Ocr, a DNA-mimicking protein from phage T7, poses a problem of mixed chemistry. The site considered here places hydrophobic side chains beside an acidic strand and a loop with exposed backbone, and a binder must cover them while making up for the water it strips from their polar groups.

The target sequence is: MAMSNMTYNNVFDHAYEMLKENIRYDDIRDTDDLHDAIHMAADNAVPHYYADIFSVMASEGIDLEFEDSGLMPDTKDVIRILQARIYEQLTIDLWEDAEDLLNEYLEEVEEYEEDEE

The starting binder is a nanobody: QVQLQESGGGLVQAGGSLRLSCTTSGRTEDIKVLSWFRQAPGEEREFVGAIGWDDDTTYYADSVKGRFTISRDNAKNTFYLQMNSLKTEDTAVYYCAAVVVSESDDSGRFQLYWGQGTQVTVSS

Co-folded model of the target and the binder:
């Protein structure tokens, strides 16, 4: 019936859930400790197949600007730059939500620890 | 600015074949990737395949590999989607698209230009 269609929003939703899991698994309690959790979430969610990269590129939610190296990119460079751009956008967007996710986790943990006392 | 126009859509029986064409015009020198997408009613737009402008390397979605082929005719500014062994799930509006790279002083930009689409209907 419907085929799997990868969009930036689908990729971000996956990364967001992975960040929530990473915070819990590593018991992260301080924003200073979020760097690896965020980058792992982005790395796990970023598409690796050319078809998925093209699908995300065609979706909304991603800014397709790249830093100019002074060289005109060839086709393979374009694909790699798009993948890197998706990864970068994921980290930016995850950081925007990270403090709220951390606070949600901290409230959950504090409520549990209070109930156990 | 790049303009794209699809043609070749229509009604075909399952197991049949159809060839779509996309003619490019305008500032085509900046094109880096030419691609085909499709969209069935109620679905997100789906990648079908692409061809690199510089090296004619082709890329295909898993759902169409072995059945669909992309090719180019640079003399006519046209690229094609040859669709064989068609299935009812291939029914969709097919769009061609061009990935264009343009540069400014400090950065480059990807720009994505779309055709208006052509309907392909595969009957059982």
């Amino acid at each position: 019936m419907a085929m799997s269609n990868m969009t930036y929003n689908n990729v971000f939703d996956h990364a967001y859930e992975m960040l929530k899991e990473n915070i819990r698994y590593d018991d992260i309690r301080d924003t200073d400790d979020l760097h690896d959790a965020i980058h792992m979430a982005a790395d796990n969610a970023v598409p690796h197949y050319y078809a998925d990269i093209f699908s995300v590129m065609a979706s909304e939610g991603i800014d397709l600007e790249f830093e100019d190296s002074g060289l005109m990119p060839d086709t393979k460079d374009v694909i790699r730059i798009l993948q890197a751009r998706i990864y970068e956008q994921l980290t930016i967007d995850l950081w925007e939500d990270a403090e709220d996710l951390l606070n949600e986790y901290l409230e959950e943990v504090e409520e549990y620890e209070e109930d156990e006392e | 600015q790049v303009q794209l126009q699809e043609s070749g859509g229509g009604l075909v029986q399952a197991g049949g074949s159809l060839r779509l064409s996309c003619t490019t015009s305008g500032r085509t020198e900046d094109i880096k990737v030419l691609s085909w997408f499709r969209q069935a009613p109620g679905e997100e737009r789906e990648f079908v395949g692409a061809i690199g402008w510089d090296d004619d390397t082709t890329y295909y979605a898993d759902s169409v590999k072995g059945r669909f082929t992309i090719s180019r005719d640079n003399a006519k500014n046209t690229f094609y989607l040859q669709m064989n062994s068609l299935k009812t799930e291939d029914t969709a509006v097919y769009y061609c698209a061009a990935v264009v790279v343009s540069e400014s002083d400090d950065s480059g930009r990807f720009q994505l230009y779309w055709g208006q689409g052509t309907q392909v209907t595969v009957s059982s």

Every structure and binding effect described here is predicted by computation, not measured. Residues are numbered sequentially along each chain, not by an antibody scheme. The template is the best design so far, initially the starting nanobody.

## Design 1: K32W, E103V, S107G and R109F

In the binder's CDR1, K32 lies against target M72 and V78 and hydrogen-bonds to the P73 backbone. In CDR3, E103 sits near target D68, S107 hydrogen-bonds to E65, and R109 grazes the strand. When introduced together, the four mutations are predicted to impair binding severely. No reliable arrangement of the complex emerges, so contacts cannot explain the loss.

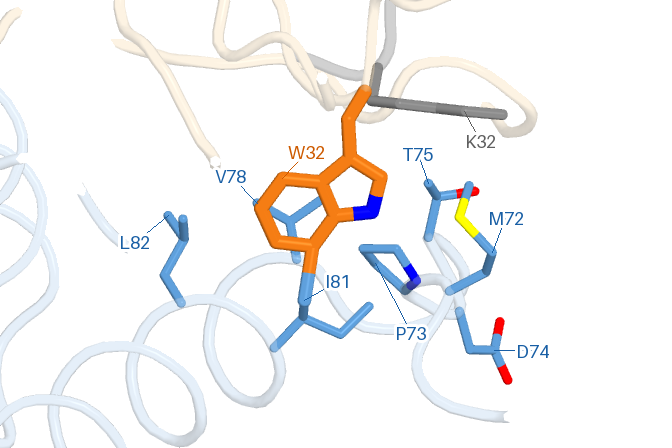
K32W near target M72, P73 and V78, with the old side chain gray, the new one orange and target residues blue. These views use one predicted model apiece and draw its polar contacts as dashes; the discussion ignores those that don't recur across predictions.

## Design 2: V99I, E103R, D106G and F110L

Binder V99 touches target M57, E103 and D106 lie near D68, and F110 nestles among L64, F66, V78, I81 and L82. With these mutations, the complex is expected to form more readily, and this design becomes the template.

R103 makes a salt bridge with target D68, while I99 and L110 both reach I62. Turning charge repulsion into attraction plausibly helps, although no mutation is tested alone.

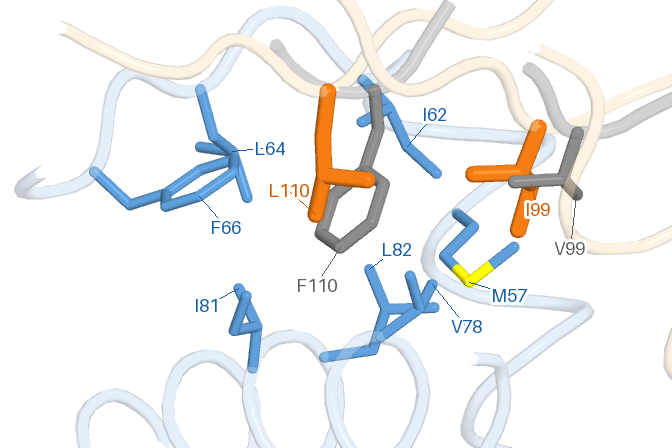
F110L and V99I among target M57, I62, L64 and V78.

## Design 3: S107R

In the new template, binder S107 only brushes target F66 and D68. With S107R, predicted binding stays about level, and the template is kept. The arginine forms salt bridges with target E65 and E67, but binder R109 loses its own to E65, so the exchange may bring little net benefit.

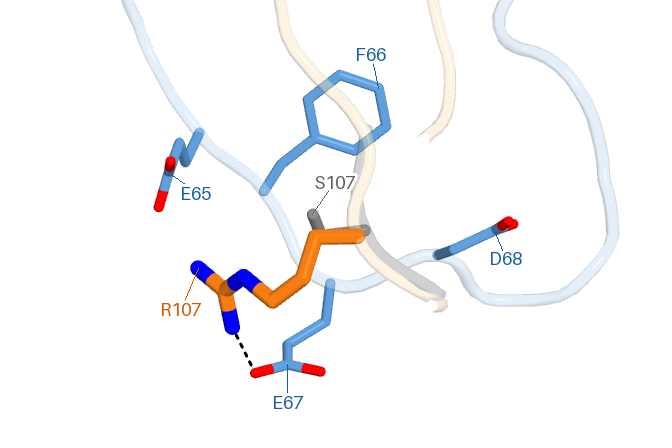
S107R beside target E65, F66, E67 and D68.

## Design 4: A50F and G106K

Binder A50, in CDR2, rests on target F54, and G106 scarcely reaches D68. The two mutations have essentially no effect on modelled binding and are not retained. F50 touches target Y50 and I79 as well as F54, while K106 makes little contact. Binder V33 loses its contact with F54, which may offset the added packing.

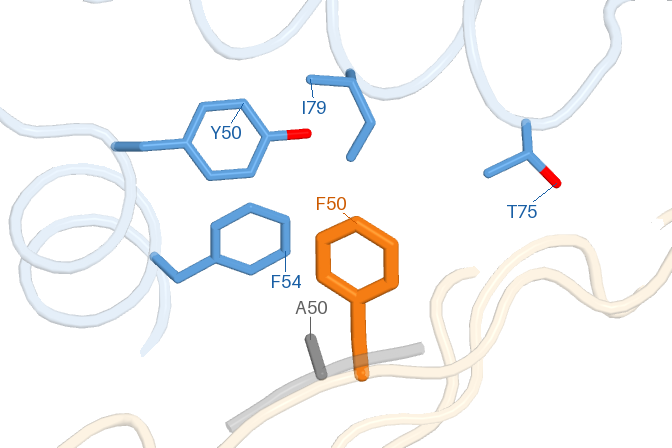
A50F near target Y50, F54 and I79.

## Design 5: G106M

Methionine now replaces binder G106, at the fringe of target D68. The complex is predicted to form about as readily, so glycine stays. M106 hydrogen-bonds to D68 backbone to backbone, suggesting that the side chain itself adds little.

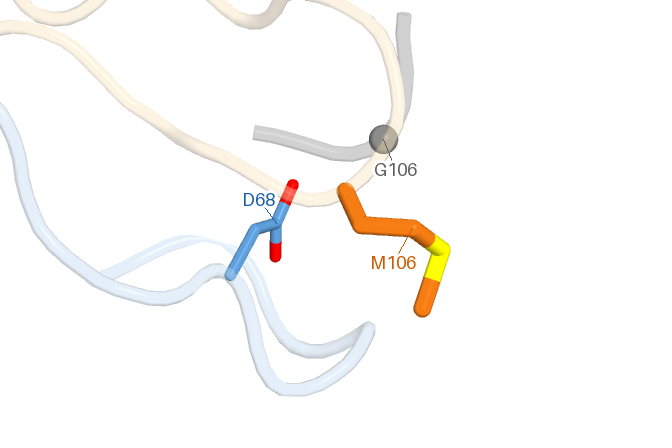
G106M beside target D68.

## Design 6: Y59I and L110W

Binder Y59 lies against target Y50 and F54. L110 sits among target I62, L64, V78, I81 and L82, its backbone paired with L64. Binding of this variant is expected to decrease, and the template stands.

I59 keeps the same partners, but W110 pairs with the backbone of target F66 instead, and the binder shifts. The bulky indole may force this movement, though Y59I could share responsibility.

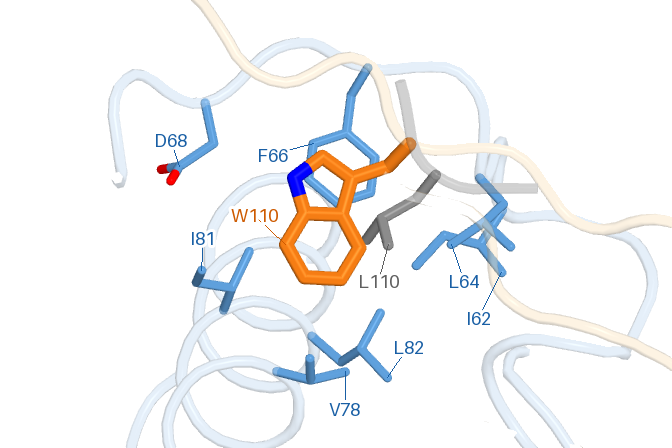
L110W among target I62, L64, F66, V78 and I81.

## Design 7: S107R and G108Y

Binder S107 makes only glancing contacts, and G108 holds target F66 through a backbone hydrogen bond. Together, the mutations improve predicted binding, and both enter the template.

R107 again bridges to target E65 and E67. Y108 preserves the backbone bond, lies against F66, D68, L71, M72 and P73, and hydrogen-bonds to D68 and the backbones of L71 and M72. Since S107R alone is neutral, the tyrosine probably supplies the gain, perhaps with the arginine's help. Its ring can cover nonpolar surface while its hydroxyl satisfies polar groups.

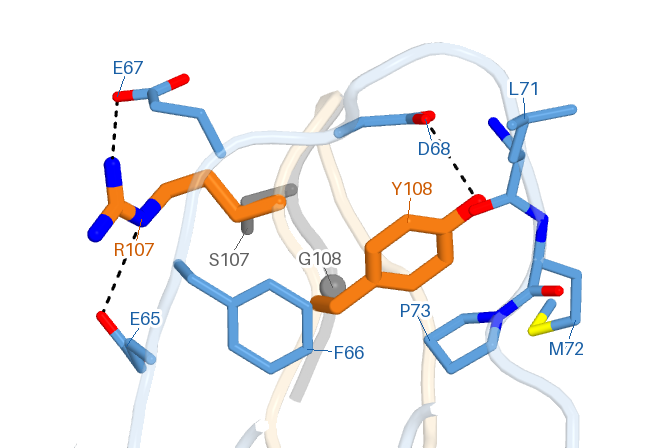
G108Y and S107R with target E65 to D68 and L71 to P73.

## Design 8: W53T and R103K

Binder W53 hardly meets target T75, whereas R103 forms a salt bridge with D68. After both mutations, the modelled complex forms about as readily, and neither is kept. T53 remains peripheral and K103 preserves the bridge, suggesting that either positive side chain serves.

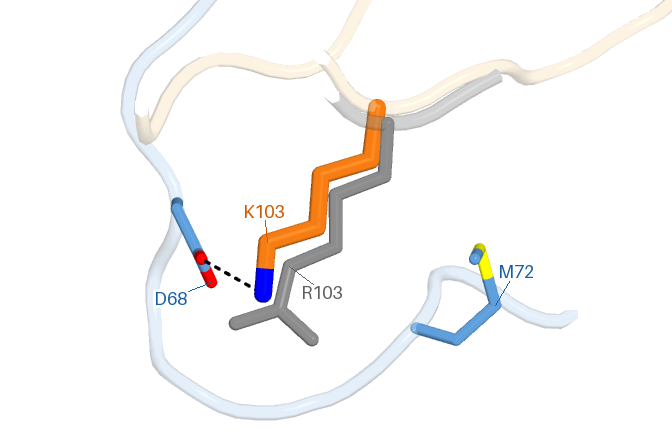
R103K near target D68 and M72.

## Design 9: D54Q

Binder D54 hydrogen-bonds to the backbone of target T75. With glutamine here, binding is expected to stay level with the template, which is unchanged. Q54 finds no lasting partner, so the original bond probably contributes little.

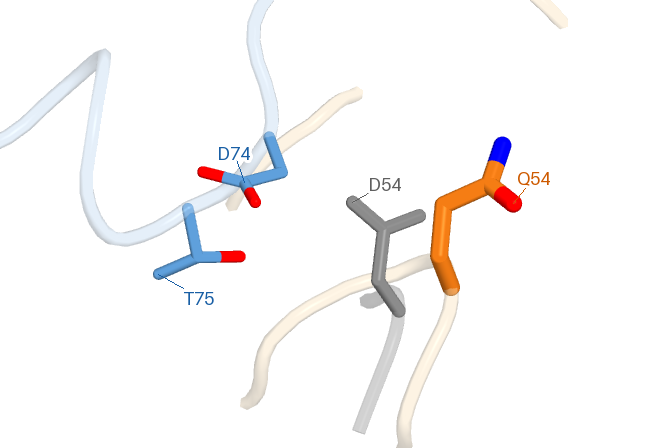
D54Q near target D74 and T75.

## Design 10: G52H, Y59V, Y108W and L110W

Binder G52 skims target T75, and Y59 touches Y50, F54 and I79. Y108 lies along the target loop, and L110 against I62, V78 and I81. Introducing these mutations impairs computed binding, and they are set aside.

H52 gains a hydrogen bond to target Y50, but V59 loses F54 and I79. The backbone bonds of W108 and W110 move to target D68 and F66, respectively, and the shifted binder loses its R103 salt bridge. The resemblance to design 6 implicates L110W without isolating it.

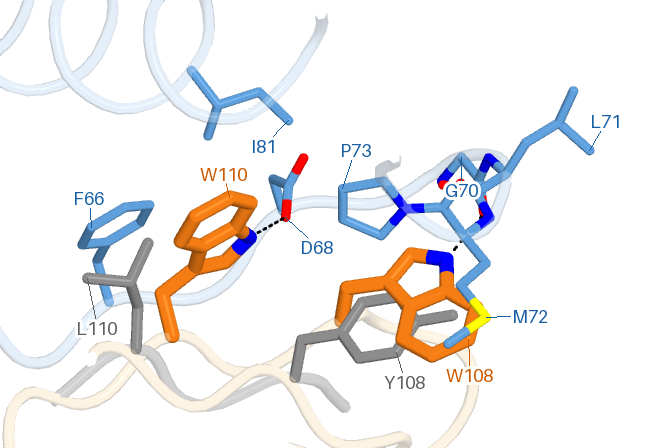
Y108W and L110W near target F66, D68, M72, P73 and I81.

## Design 11: K32E

Binder K32 touches target V78 and hydrogen-bonds to P73 and T75. If its charge is reversed, the complex is predicted to form about as readily, and lysine is retained. E32 still touches V78, meets D74 and bonds to the T75 backbone. Positive charge therefore seems dispensable here, despite the target's acidity.

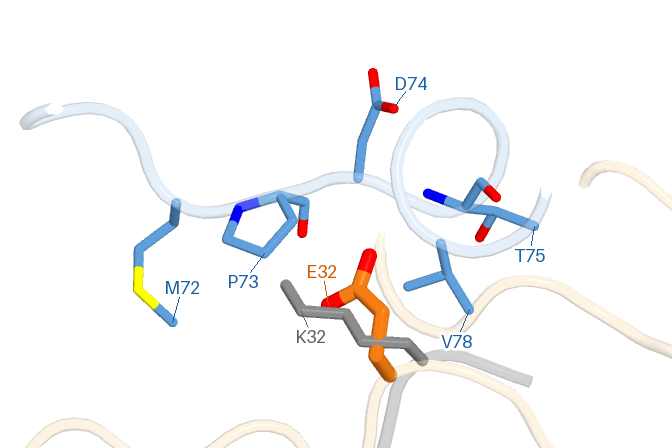
K32E near target P73, D74, T75 and V78.

## Design 12: V33Y

Binder V33, in CDR1, rests against target F54. With tyrosine in its place, binding is expected to increase, and the mutation joins the template.

Y33 keeps F54, extends to target T75, V78 and I79, and hydrogen-bonds to the T75 backbone. The gain belongs to this single mutation, probably because the longer side chain spans two helices while offering a polar tip to the backbone.

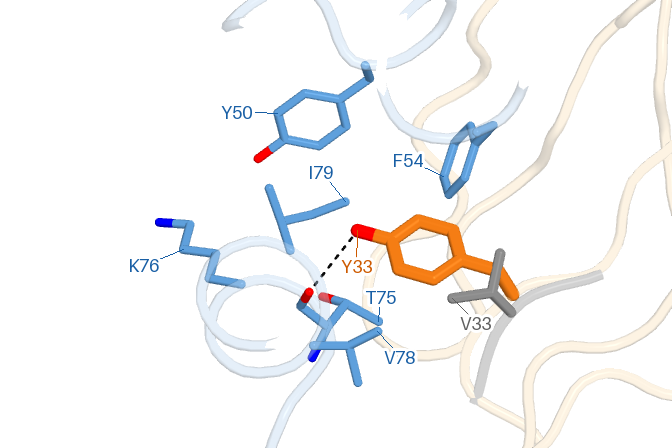
V33Y among target F54, T75, V78 and I79.

## Design 13: K32W and Y108L

Binder K32 contacts target P73 and V78, while Y108 packs and hydrogen-bonds along the target loop. These mutations are predicted to impair binding severely and are discarded. The binder cannot be placed reliably, leaving its new contacts unknown. Losing the tyrosine may be costly, but K32W, shared with design 1, is also suspect.

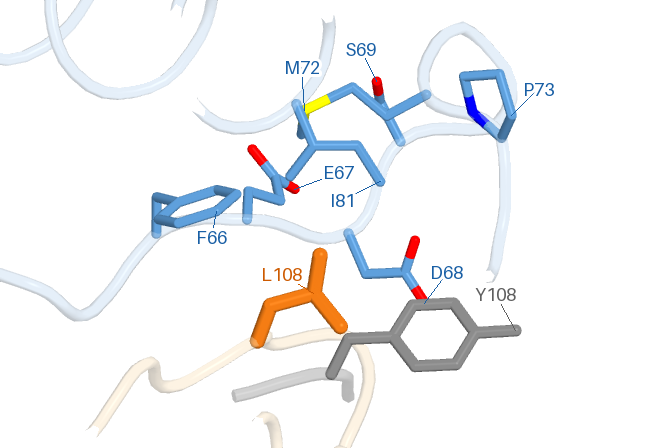
Y108L near target F66, D68, M72 and P73.

## Design 14: K32R, G52N, L110I and Q111S

Binder K32 meets target P73 and V78, G52 grazes T75, L110 touches I62 and V78, and Q111 rests on D63. With all four mutated, the complex is expected to form about as readily, and the template remains.

R32 keeps the bond to target P73, N52 reaches T75, and S111 largely withdraws. I110 touches I62, F66 and I81 and stays paired with the L64 backbone, so the essential geometry appears to survive.

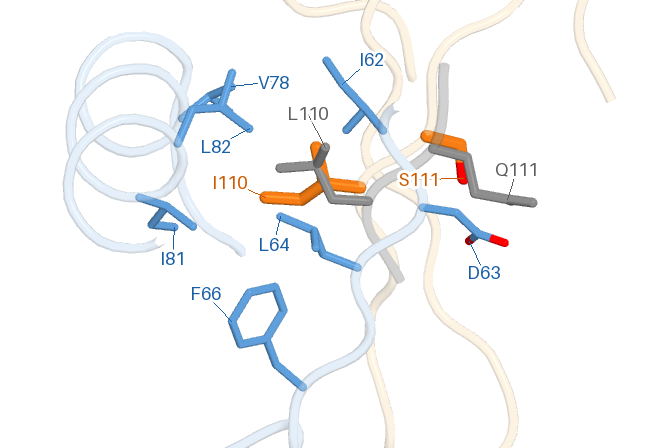
L110I and Q111S near target I62, D63, L64, F66 and I81.

## What the target asks of a binder

Design 12 is the best overall, carrying V33Y, V99I, E103R, D106G, S107R, G108Y and F110L. Its predicted binding is far better than that of the starting nanobody, although the modelled interface is only moderately certain.

Its sequence is: QVQLQESGGGLVQAGGSLRLSCTTSGRTEDIKYLSWFRQAPGEEREFVGAIGWDDDTTYYADSVKGRFTISRDNAKNTFYLQMNSLKTEDTAVYYCAAIVVSRSDGRYRLQLYWGQGTQVTVSS

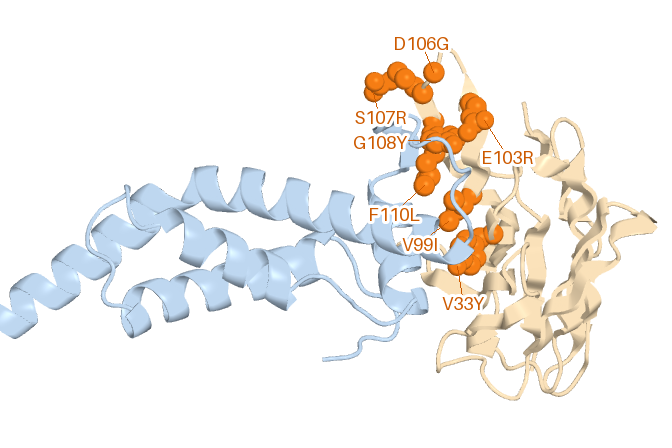
The final complex, with the target pale blue, the binder pale orange and side chains that differ from the start as orange spheres.

The predictions favor tyrosine at binder positions 33 and 108, where one side chain both covers nonpolar surface and hydrogen-bonds to the target backbone. Around them, binder F37, F47, A50 and I99 enclose target F54, and CDR3 pairs its backbone with the target strand. Leucine or isoleucine at binder position 110 preserves that pairing.

Positive charge appears useful where it has a specific partner, as with arginine or lysine at binder position 103 opposite target D68. Simply adding it at 106 or 107 brings no evident gain. The predictions argue against tryptophan at binder positions 32 and 110 and against replacing Y108 or Y59, though each of these warnings rests on designs with several mutations.